# Fitting a minibinder to a phage DNA encapsidation protein

The site on this phage DNA encapsidation protein poses a problem of mixed chemistry. Nonpolar side chains, best shielded from water, lie among amides, hydroxyls and charges that need polar partners. A binder must cover the first kind without stranding the second.

The target sequence is: MTKKEKIKYWSIYPILSKQARYNIIYGERSNGKTYGTVEYCLEEYTKNGSEFAYIRRWDEDIVGKKGESLFNAHINNGVIRRLTKGKWNYVVYKSRSYYLARIEDNDIVEIDYKPFAYAFALTQHEHYKSNSYPNIRNIIFDEFLTRGVYLPDEFVIFQNVLSTLIRLRDDVKIFMLGNTVNKFSPYIKEMGLYKMANQKQGTIDIYEYGQTGLKVAVEFATMQTKEKKSNVYFAFENPRLNMIKNGSWEIDIYPHYPKDIYEGVNPLIDVKYTFFICFEGNILQGDIIYKKVDKDDKPNPSYFLFIHPKTTPIKDNEKSLIYTQDSVPLPNYRRKITKATSNIERKIQSFFNKDKVFYSDNDTGEIMRNYLAWCKS

The starting minibinder, 64 residues long, is: MRVYGELDGVRIVEGDREDERAVLERVRRYLRRRGVSEEVVAHILFVVMPLLRRYRRVRVEILD

Here is the predicted structure of the unmutated complex.
């Protein structure tokens, strides 16, 4: 009786065969992505001395016991002993570095003199700039997809960390590992991974950039079959969002006024005020819309805020507020939507406090969430 | 002056916007003069291009 017939585990070797600089692997939790990738990087170290970096978003994810636990399964399954041919059987975590070690009778009897791996956090990126890591050949960014909040300018932060670790070398592989809790992220947008939303599980897509042939490989990893599928989390059910998801490539422009927010009803949309948000290269339009809402057979007027992409340049009419990260010395420009100083600004802010904000799609919602996080900083 | 990123002598900073094609060619020439591989050139340009498109007021400094 073979054990391999019980569970189909993810293998790193198919994506490695694509010989890409970036290897993005996403799928459901517990398919072994982190375990298998870390095992590969350790094997590379034992074969040829290639060290690796382990990157998390938050420093708290690599402090103390959390950082120590990375290799627990490898230790318990005898991977350390097997890959080192019995010389080592344990891993010691000290000063954000991982060392091979040997335990006998519950005592550490030997620790290797140099580390084989290093832990980094995106939140600590400024502290790494003066360091040199000439032997790092593999880089793992674990849990790069989050249900929570991404750091402001996170793509830039990540690239700066990569630059510090890689310098001008071309012998480094990058692995980005994520769970399918949310397929929408700044990494998908910034790297132009436009086919991920419809990617079939078990496939590997190749993205080639520019004339130089830089390659990014993206795998929707296989897992234990159809017993489980993760749902994508959405803040609101939005009929307009469903129409956009199913739209053809020929329908790609939003009008200045939102179309019918509720499918199947002749739109009686009355836009009362329009403002704009410019954030990290995105232009969003916010429309305050009046909609009559039936409640207990008594119609009550209600205002909603609808936020959607602005697909044409902003024509500054001096009356619409423009929120931007830059300081602009004009009366209709603001930086932070959370710093309301006029009646209209307080009205806009009130929609967020009253849960009356609707988005055209998940990308817009994520951009807005990141903008609000930036406003808190 | 805000610095949006610095990648091996290429600094992306707040400033009057420059023509994108001219900037990318200037960066390409600088890197090639340094003798870096075309794979590294491609990677650095891959990072620089989104940064130039992300910010309204952005320019590039070459740190020689």
């Amino acid at each position: 009786m073979t054990k391999k017939e019980k569970i189909k585990y993810w293998s790193i070797y198919p994506i490695l065969s694509k010989q890409a600089r970036y290897n993005i692997i996403y799928g459901e939790r517990s398919n072994g992505k982190t375990y298998g990738t870390v095992e590969y990087c350790l094997e590379e170290y034992t074969k040829n001395g290639s060290e690796f970096a382990y990157i998390r978003r938050w420093d708290e994810d690599i402090v103390g016991k959390k950082g120590e636990s990375l290799f627990n399964a490898h230790i318990n399954n005898g991977v350390i002993r097997r890959l080192t041919k019995g010389k080592w059987n344990y891993v010691v975590y000290k000063s954000r570095s991982y060392y091979l070690a040997r335990i006998e009778d519950n005592d550490i009897v030997e620790i290797d003199y140099k580390p084989f791996a290093y832990a980094f956090a995106l939140t600590q990126h400024e502290h790494y700039k003066s360091n040199s890591y000439p032997n790092i050949r593999n880089i793992i960014f674990d849990e790069f997809l989050t249900r929570g909040v991404y750091l402001p300018d996170e793509f830039v932060i990540f690239q700066n960390v990569l630059s510090t670790l890689i310098r001008l070398r071309d012998d480094v592989k990058i692995f980005m590992l994520g769970n399918t809790v949310n397929k929408f992220s700044p990494y998908i947008k910034e790297m132009g991974l436009y086919k991920m939303a419809n990617q079939k599980q078990g496939t590997i897509d190749i993205y080639e950039y520019g004339q130089t042939g830089l390659k990014v490989a993206v795998e929707f990893a296989t897992m234990q079959t159809k017993e489980k599928k993760s749902n994508v989390y959405f803040a609101f059910e939005n009929p307009r969002l469903n129409m956009i998801k199913n739209g053809s490539w020929e329908i790609d422009i939003y009008p200045h006024y939102p179309k019918d927010i509720y499918e199947g009803v002749n739109p009686l949309i009355d836009v009362k005020y329009t403002f704009f948000i410019c954030f990290e290269g995105n232009i969003l339009q916010g429309d305050i819309i009046y909609k009559k809402v039936d409640k207990d057979d008594k119609p009550n007027p209600s205002y909603f805020l609808f936020i959607h992409p602005k697909t044409t340049p902003i024509k500054d009419n001096e009356k619409s507020l423009i929120y931007t990260q830059d300081s602009v010395p004009l009366p209709n420009y603001r930086r932070k939507i959370t710093k309301a100083t006029s009646n209209i600004e307080r009205k806009i802010q009130s929609f967020f406090n009253k849960d009356k904000v609707f988005y055209s799609d998940n990308d817009t919602g994520e951009i807005m969430r990141n903008y609000l996080a930036w406003c808190k900083s | 002056m805000r610095v949006y990123g610095e990648l091996d002598g290429v600094r992306i900073v707040e400033g009057d916007r420059e023509d994108e094609r001219a900037v990318l060619e200037r960066v390409r020439r600088y890197l090639r003069r340094r003798g870096v591989s075309e794979e590294v050139v491609a990677h650095i340009l891959f990072v620089v291009m989104p940064l130039l498109r992300r910010y309204r007021r952005v320019r590039v400094e070459i740190l020689d």

Every structure and outcome here comes from computed predictions, and no affinity has been measured.

At the start, the binder's second helix supplies most of the contacts. Its Val40 rests on target Leu168, its His43 hydrogen-bonds to target Arg21 and Tyr22, and its Phe46 lies against target Tyr22, Met191, Tyr209 and Leu214. Each mutant is made from, and compared with, the best design so far, called the incumbent.

## Serine for Leu7, lysine for Arg54

The first mutant has serine in place of Leu7 and lysine in place of Arg54, a combination predicted to reduce affinity. Binder Leu7, on the first strand, grazes target Gln159, Asn160 and Ser163, while binder Arg54 forms a salt bridge with target Glu190. The mutant cannot be placed reliably on the target. Lysine keeps the charge whereas serine gives up nonpolar surface, so the strand edit is the likelier cause, though this pair cannot prove it. The starting design stays.

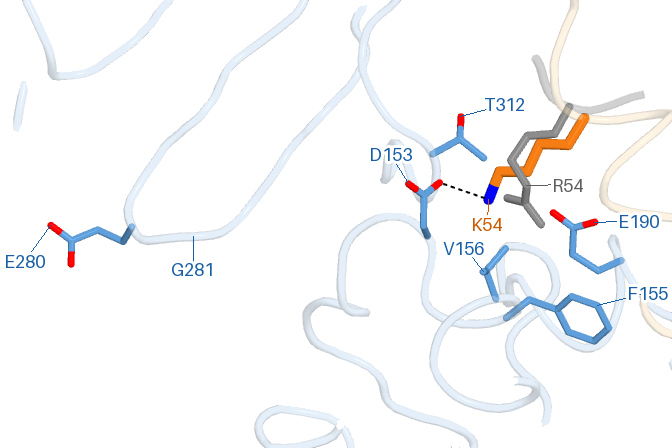
Lysine in place of Arg54, with the old side chain gray, the new one orange and target residues, including Asp153 and Glu190, blue. Dashes in these pictures mark polar contacts in a single prediction; a bond that most other predictions lack is treated as absent in the text.

## Leucine for Asp8, tryptophan for Arg57

With leucine in place of Asp8 and tryptophan in place of Arg57, the binder is predicted to bind more loosely. Both are loop positions. Binder Asp8 hydrogen-bonds to target Ser163 and leans on Arg167 and Leu168, while binder Arg57 has no lasting contact. No dependable binding geometry emerges. Leucine cannot offer a side-chain hydrogen bond, which may matter, but tryptophan could also contribute. Neither is kept.

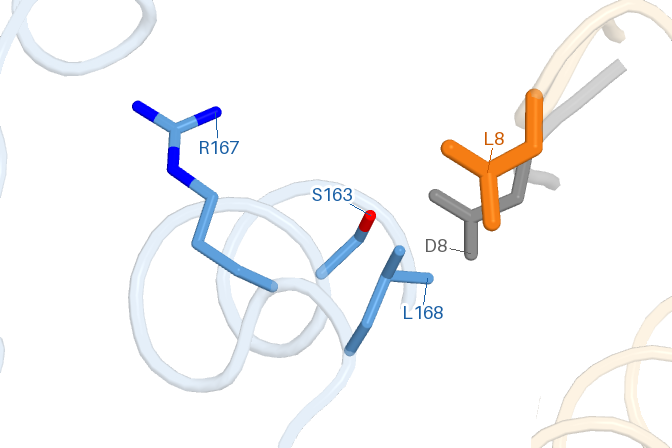
Leucine in place of Asp8, shown with target Ser163, Arg167 and Leu168.

## Isoleucine for Tyr4, glutamate for Leu51

After isoleucine goes in place of Tyr4 and glutamate in place of Leu51, predicted binding is reduced. Binder Tyr4, on the first strand, only brushes target Val156 and Asn160, while binder Leu51 sits against that valine. The mutant's position is uncertain. Glutamate plausibly makes a poor cover for valine, especially near the acidic target Asp153 and Glu190, although its effect cannot be separated from isoleucine's. Both are dropped.

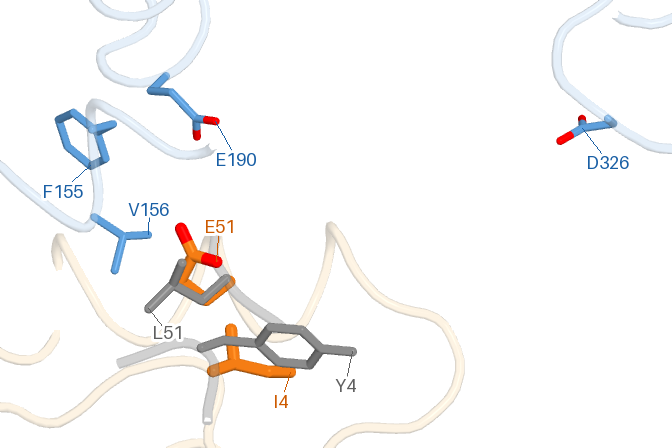
Glutamate in place of Leu51 and isoleucine in place of Tyr4, with target Phe155, Val156 and Glu190.

## Arginine for Pro50

The mutant with arginine in place of Pro50 is expected to gain affinity. Binder Pro50, in the second helix, hardly reaches target Glu190. Arginine forms a salt bridge with that glutamate, hydrogen-bonds to its backbone and lies against target Phe155. Nearby, binder Phe46 and Met49 gain contact with target Thr212, while binder Ala42 leaves it and Phe46 leaves target Tyr22.

Arginine seems to suit this spot because it offers both a hydrocarbon stem and a positive, hydrogen-bonding tip. Removing proline may also steady the helix. This mutant becomes the incumbent.

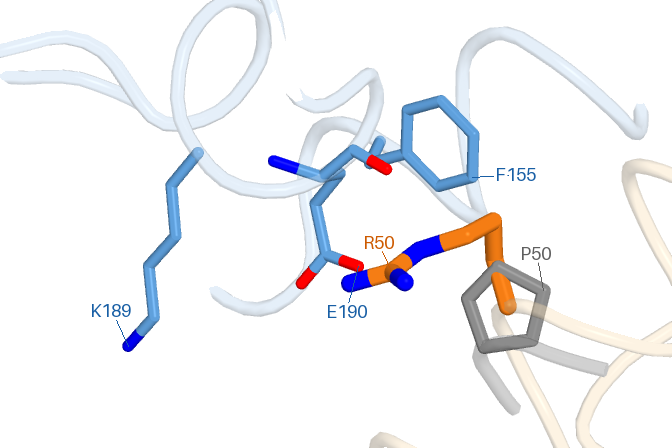
Arginine in place of Pro50, with target Phe155, Lys189 and Glu190.

## Phenylalanine for Arg34, serine for Val40

Given phenylalanine in place of Arg34 and serine in place of Val40, the binder is predicted to underperform the incumbent. Binder Arg34, in the first helix, skims target Leu168, whereas binder Val40 presses against Leu168 and Asp170. The mutant finds no reliable orientation. A small polar serine probably shields the target leucine less well, but either edit could be responsible. The incumbent stands.

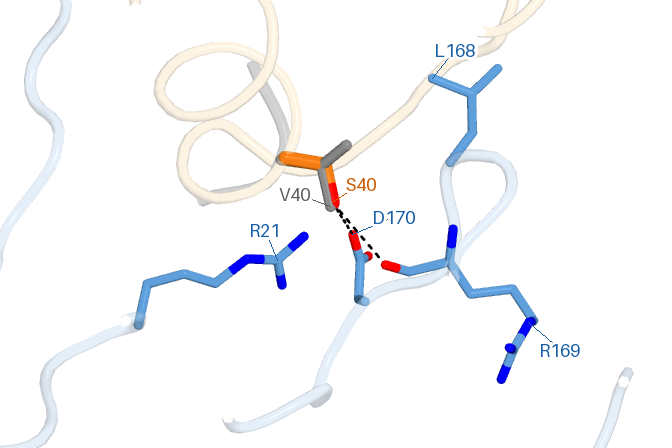
Serine in place of Val40, with target Arg21, Leu168 and Asp170.

## Glutamine for Glu20

Glutamine in place of Glu20 is, in the modelled complex, a strongly affinity-reducing edit. Binder Glu20, in the first helix, has only a glancing contact with target Gln211, yet the mutant cannot be positioned with any certainty. The contacts do not explain so large an effect, and the glutamate is retained.

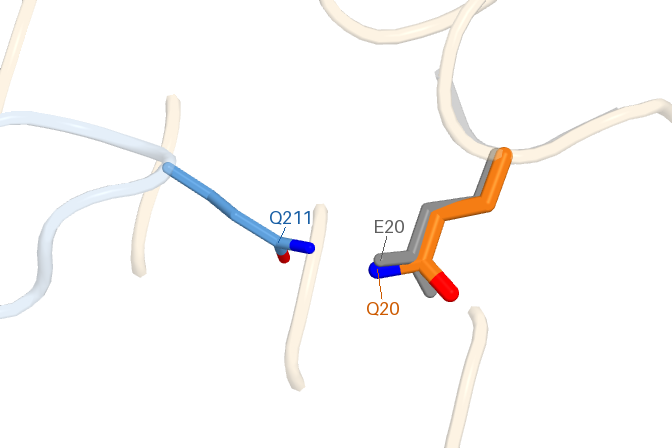
Glutamine in place of Glu20 near target Gln211, with the mutant overlaid on the earlier design's pose.

## Arginine for Glu6, phenylalanine for Val10

With arginine in place of Glu6 and phenylalanine in place of Val10, the binder is predicted to bind tighter. Binder Glu6 merely brushes target Asn160 and Ser163, whereas Arg6 makes a backbone hydrogen bond to Ser163. Binder position 10, on the second strand, has no steady contact before or after, and binder Asp8 stops leaning on target Arg167.

Since the new bond uses the backbone, the gain may reflect a better-seated strand. Neither edit can claim it alone, and both enter the incumbent.

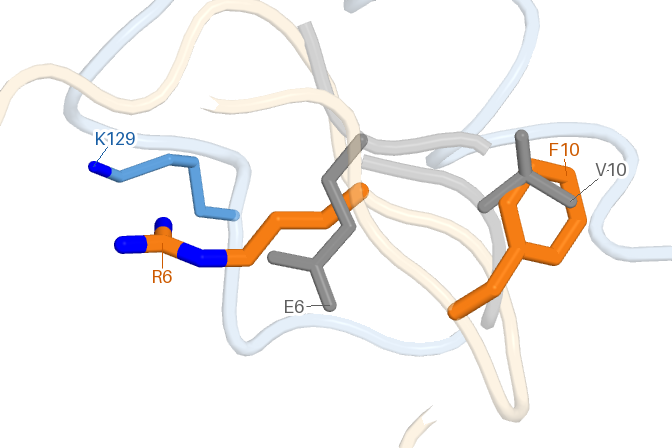
Arginine in place of Glu6 and phenylalanine in place of Val10, with target Lys129.

## Lysine for Arg54

With lysine in place of Arg54, now on its own, predicted binding is essentially unaltered. Binder Arg54 at this stage forms salt bridges with target Asp153 and Glu190. Lysine keeps both and adds contact with target Val156, suggesting that either long cation serves. This strengthens the suspicion against serine at binder position 7 in the first mutant, although the background has since changed. The incumbent keeps its arginine.

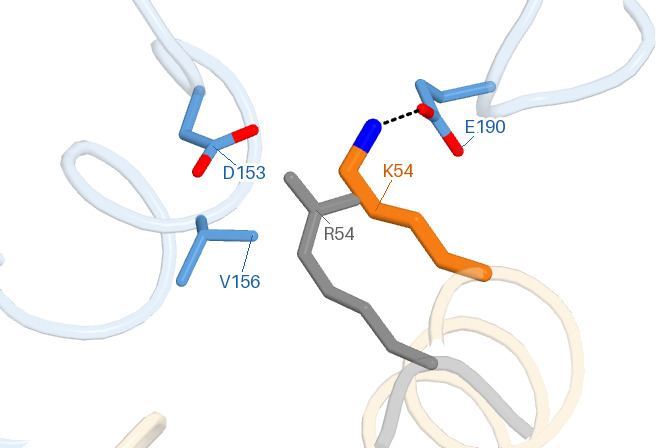
Lysine in place of Arg54, with target Asp153, Val156 and Glu190.

## Alanine for Arg6, arginine for Ala42

The mutant carrying alanine in place of Arg6 and arginine in place of Ala42 is expected to lose affinity. Binder position 6 loses its backbone hydrogen bond and now only grazes target Ser163. In the second helix, binder Arg42 keeps alanine's contacts with target Gly213 and Leu214 and adds Thr212. The strand may sit less well, or a bulky cation may be unwelcome on this uncharged patch. Neither edit is adopted.

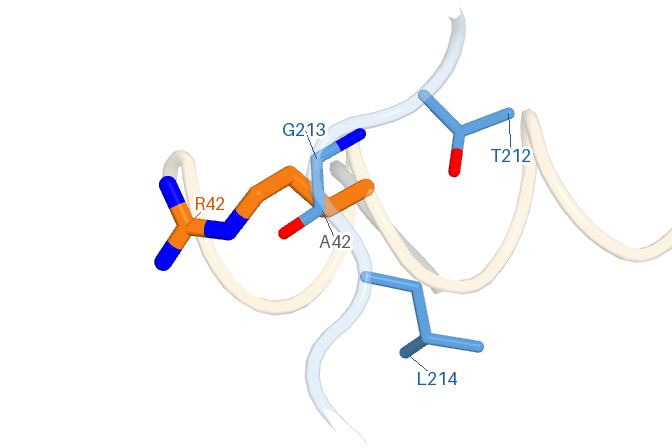
Arginine in place of Ala42, with target Thr212, Gly213 and Leu214.

## Leucine for Val47

With leucine in place of Val47, the binder is computed to fall short of the incumbent. Both side chains rest on target Gln159, but the mutant loses the hydrogen bond from binder His43, one helical turn away, to that glutamine. The longer leucine presumably disturbs this polar pairing without compensating for it. Valine stays.

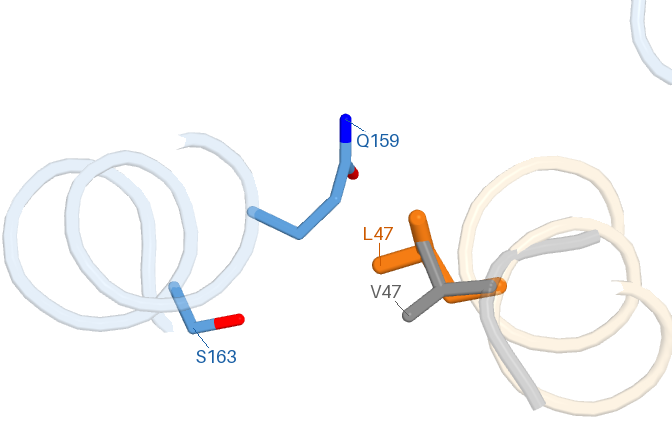
Leucine in place of Val47, with target Gln159 and Ser163.

## Glutamine for Ala42, histidine for Leu45

Glutamine in place of Ala42 with histidine in place of Leu45 is predicted to lower affinity sharply. Binder Ala42 lies against target Gly213 and Leu214, and binder Leu45 against target Thr212. The mutant has no trustworthy bound arrangement. Polar groups may be costly to bury here, and both mutants that enlarge Ala42 fare worse, though each carries another edit. The incumbent is unchanged.

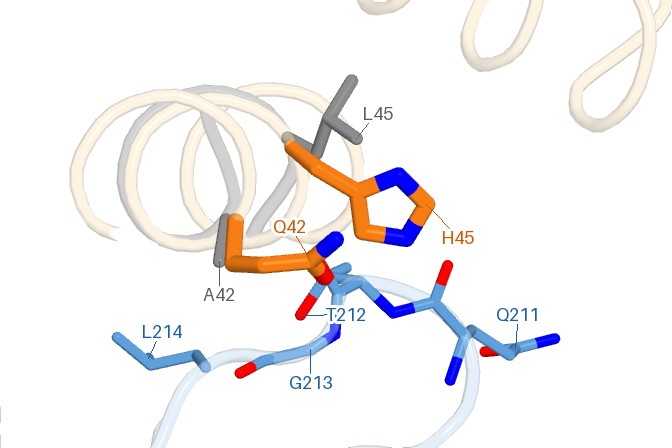
Glutamine in place of Ala42 and histidine in place of Leu45, overlaid on the earlier design's pose beside target Thr212, Gly213 and Leu214.

## Phenylalanine for Leu45

With phenylalanine in place of Leu45, the binder is expected to hold the target more loosely. The ring still meets target Thr212, but binder Met49 no longer does. The backbone hydrogen bond to target Asn160 passes from binder Tyr4 to Arg6, and binder Arg34 gains contact with target Leu168. These scattered shifts suggest that a rigid ring fits less well than leucine, which would also agree with the histidine mutant. Leucine is retained.

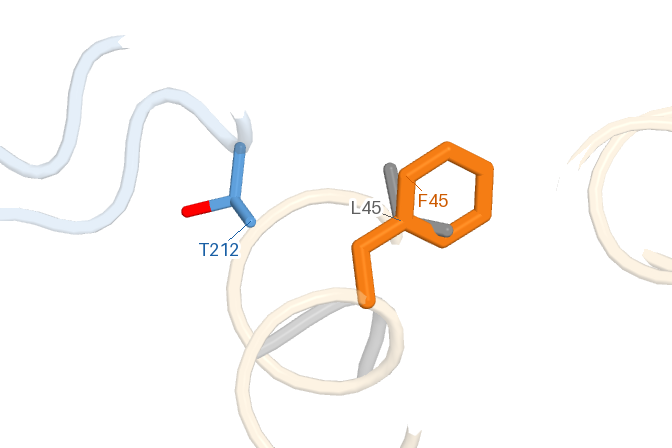
Phenylalanine in place of Leu45, with target Thr212.

## Tryptophan for His43, tyrosine for Phe46

With tryptophan in place of His43 and tyrosine in place of Phe46, modelled binding is greatly reduced. Binder His43 hydrogen-bonds to target Arg21, Tyr22 and Gln159, while binder Phe46 nestles among target Met191, Tyr209, Thr212 and Leu214. No convincing complex results. Tryptophan is bulkier and lacks histidine's acceptor nitrogen, and tyrosine brings a hydroxyl into largely nonpolar surroundings. Either could be disruptive, and both are discarded.

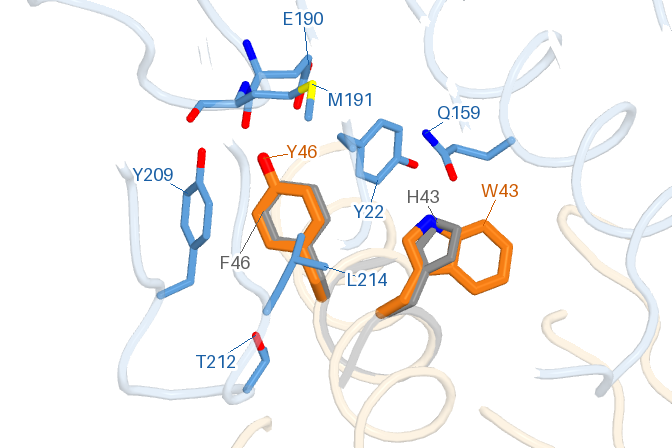
Tryptophan in place of His43 and tyrosine in place of Phe46, overlaid on the earlier design's pose with target Tyr22, Gln159, Met191, Tyr209 and Leu214.

## Tyrosine for Gly5

The mutant with tyrosine in place of Gly5 is expected to gain affinity. Binder Gly5, on the first strand, scarcely meets target Asn160. Tyrosine lies across target Gln159, Asn160 and Ser163, and binder Arg6 gains a backbone hydrogen bond to Asn160. The ring probably fills unused space against this target helix, and tyrosine also favors strand geometry more than glycine does. This mutant is the new incumbent.

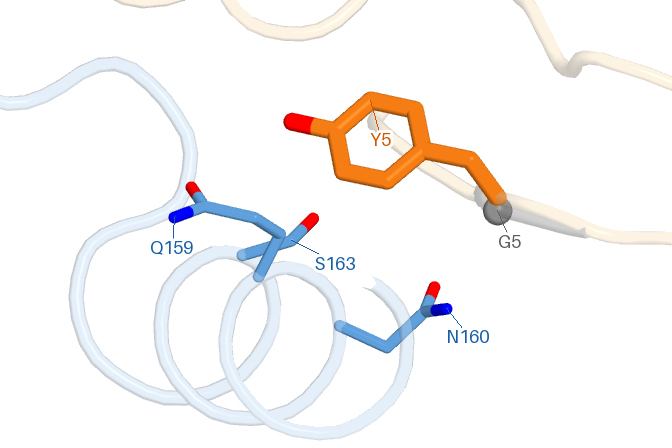
Tyrosine in place of Gly5 beside target Gln159, Asn160 and Ser163, with the old binder overlaid on the new pose.

## Phenylalanine for Arg34, glutamate for Ile44

With phenylalanine in place of Arg34 and glutamate in place of Ile44, the binder is predicted to trail the incumbent. Both original side chains lightly touch target Leu168, and neither replacement keeps a steady contact. Binder Glu39 gains a salt bridge with target Arg21, evidently not enough. Glutamate may unsettle the binder's own packing, but phenylalanine at position 34 has now appeared in two poorer mutants, so blame remains unresolved. Neither is kept.

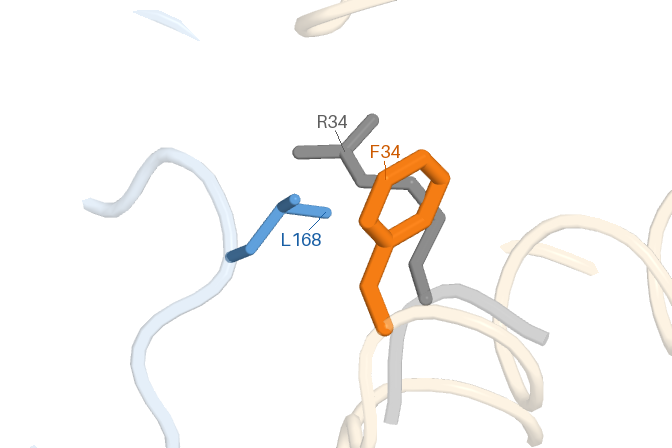
Phenylalanine in place of Arg34, with target Leu168.

## Lysine for Leu7, histidine for Val47

Lysine in place of Leu7 with histidine in place of Val47 is computed to be strongly affinity-reducing. Binder Leu7 now packs against target Ser163, Arg167 and Leu168, and binder Val47 against target Gln159. The mutant's placement is unreliable. Lysine would bring like charge toward the target arginine, and histidine adds bulk where even leucine is unfavorable. Either may explain the loss, and the incumbent stands.

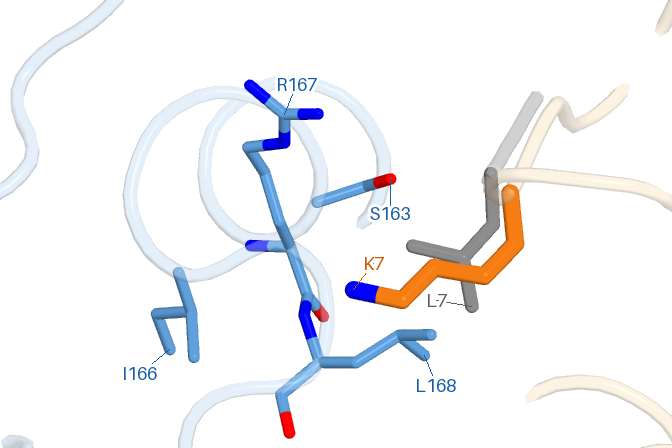
Lysine in place of Leu7, overlaid on the earlier design's pose with target Ser163, Arg167 and Leu168.

## What this target wants from a binder

The best design overall carries Tyr5, Arg6, Phe10 and Arg50. It is predicted to bind far better than the start, with a confidently modelled interface.

Its sequence is: MRVYYRLDGFRIVEGDREDERAVLERVRRYLRRRGVSEEVVAHILFVVMRLLRRYRRVRVEILD

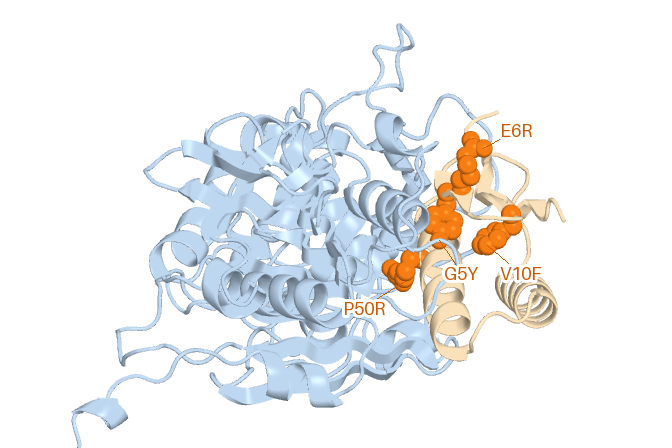
The whole final complex, with the target pale blue, the binder pale orange and side chains that differ from the start as orange spheres.

The predictions favor a second helix with positive charge facing target Asp153 and Glu190: arginine at binder position 50, and arginine or lysine at 54. Along that helix they favor keeping binder His43 in its hydrogen-bond network and nonpolar side chains at binder Val40, Ala42, Leu45, Phe46, Val47 and Leu51. Single edits support Leu45 and Val47, while evidence for the others comes from pairs.

On the binder's first strand, they favor an aromatic Tyr5 against the target helix, backbone hydrogen bonds from Arg6 to target Asn160 and Ser163, and a nonpolar Leu7. Just beyond, binder Asp8 finishes in a salt bridge with target Arg167.

The predictions discourage enlarging side chains that already fit, putting polar groups against nonpolar target residues, and neutralizing binder Glu20, whose importance its contacts leave unexplained. The clearest predicted gains come where a proline or glycine that hardly reaches the target gives way to a side chain matching the surface opposite.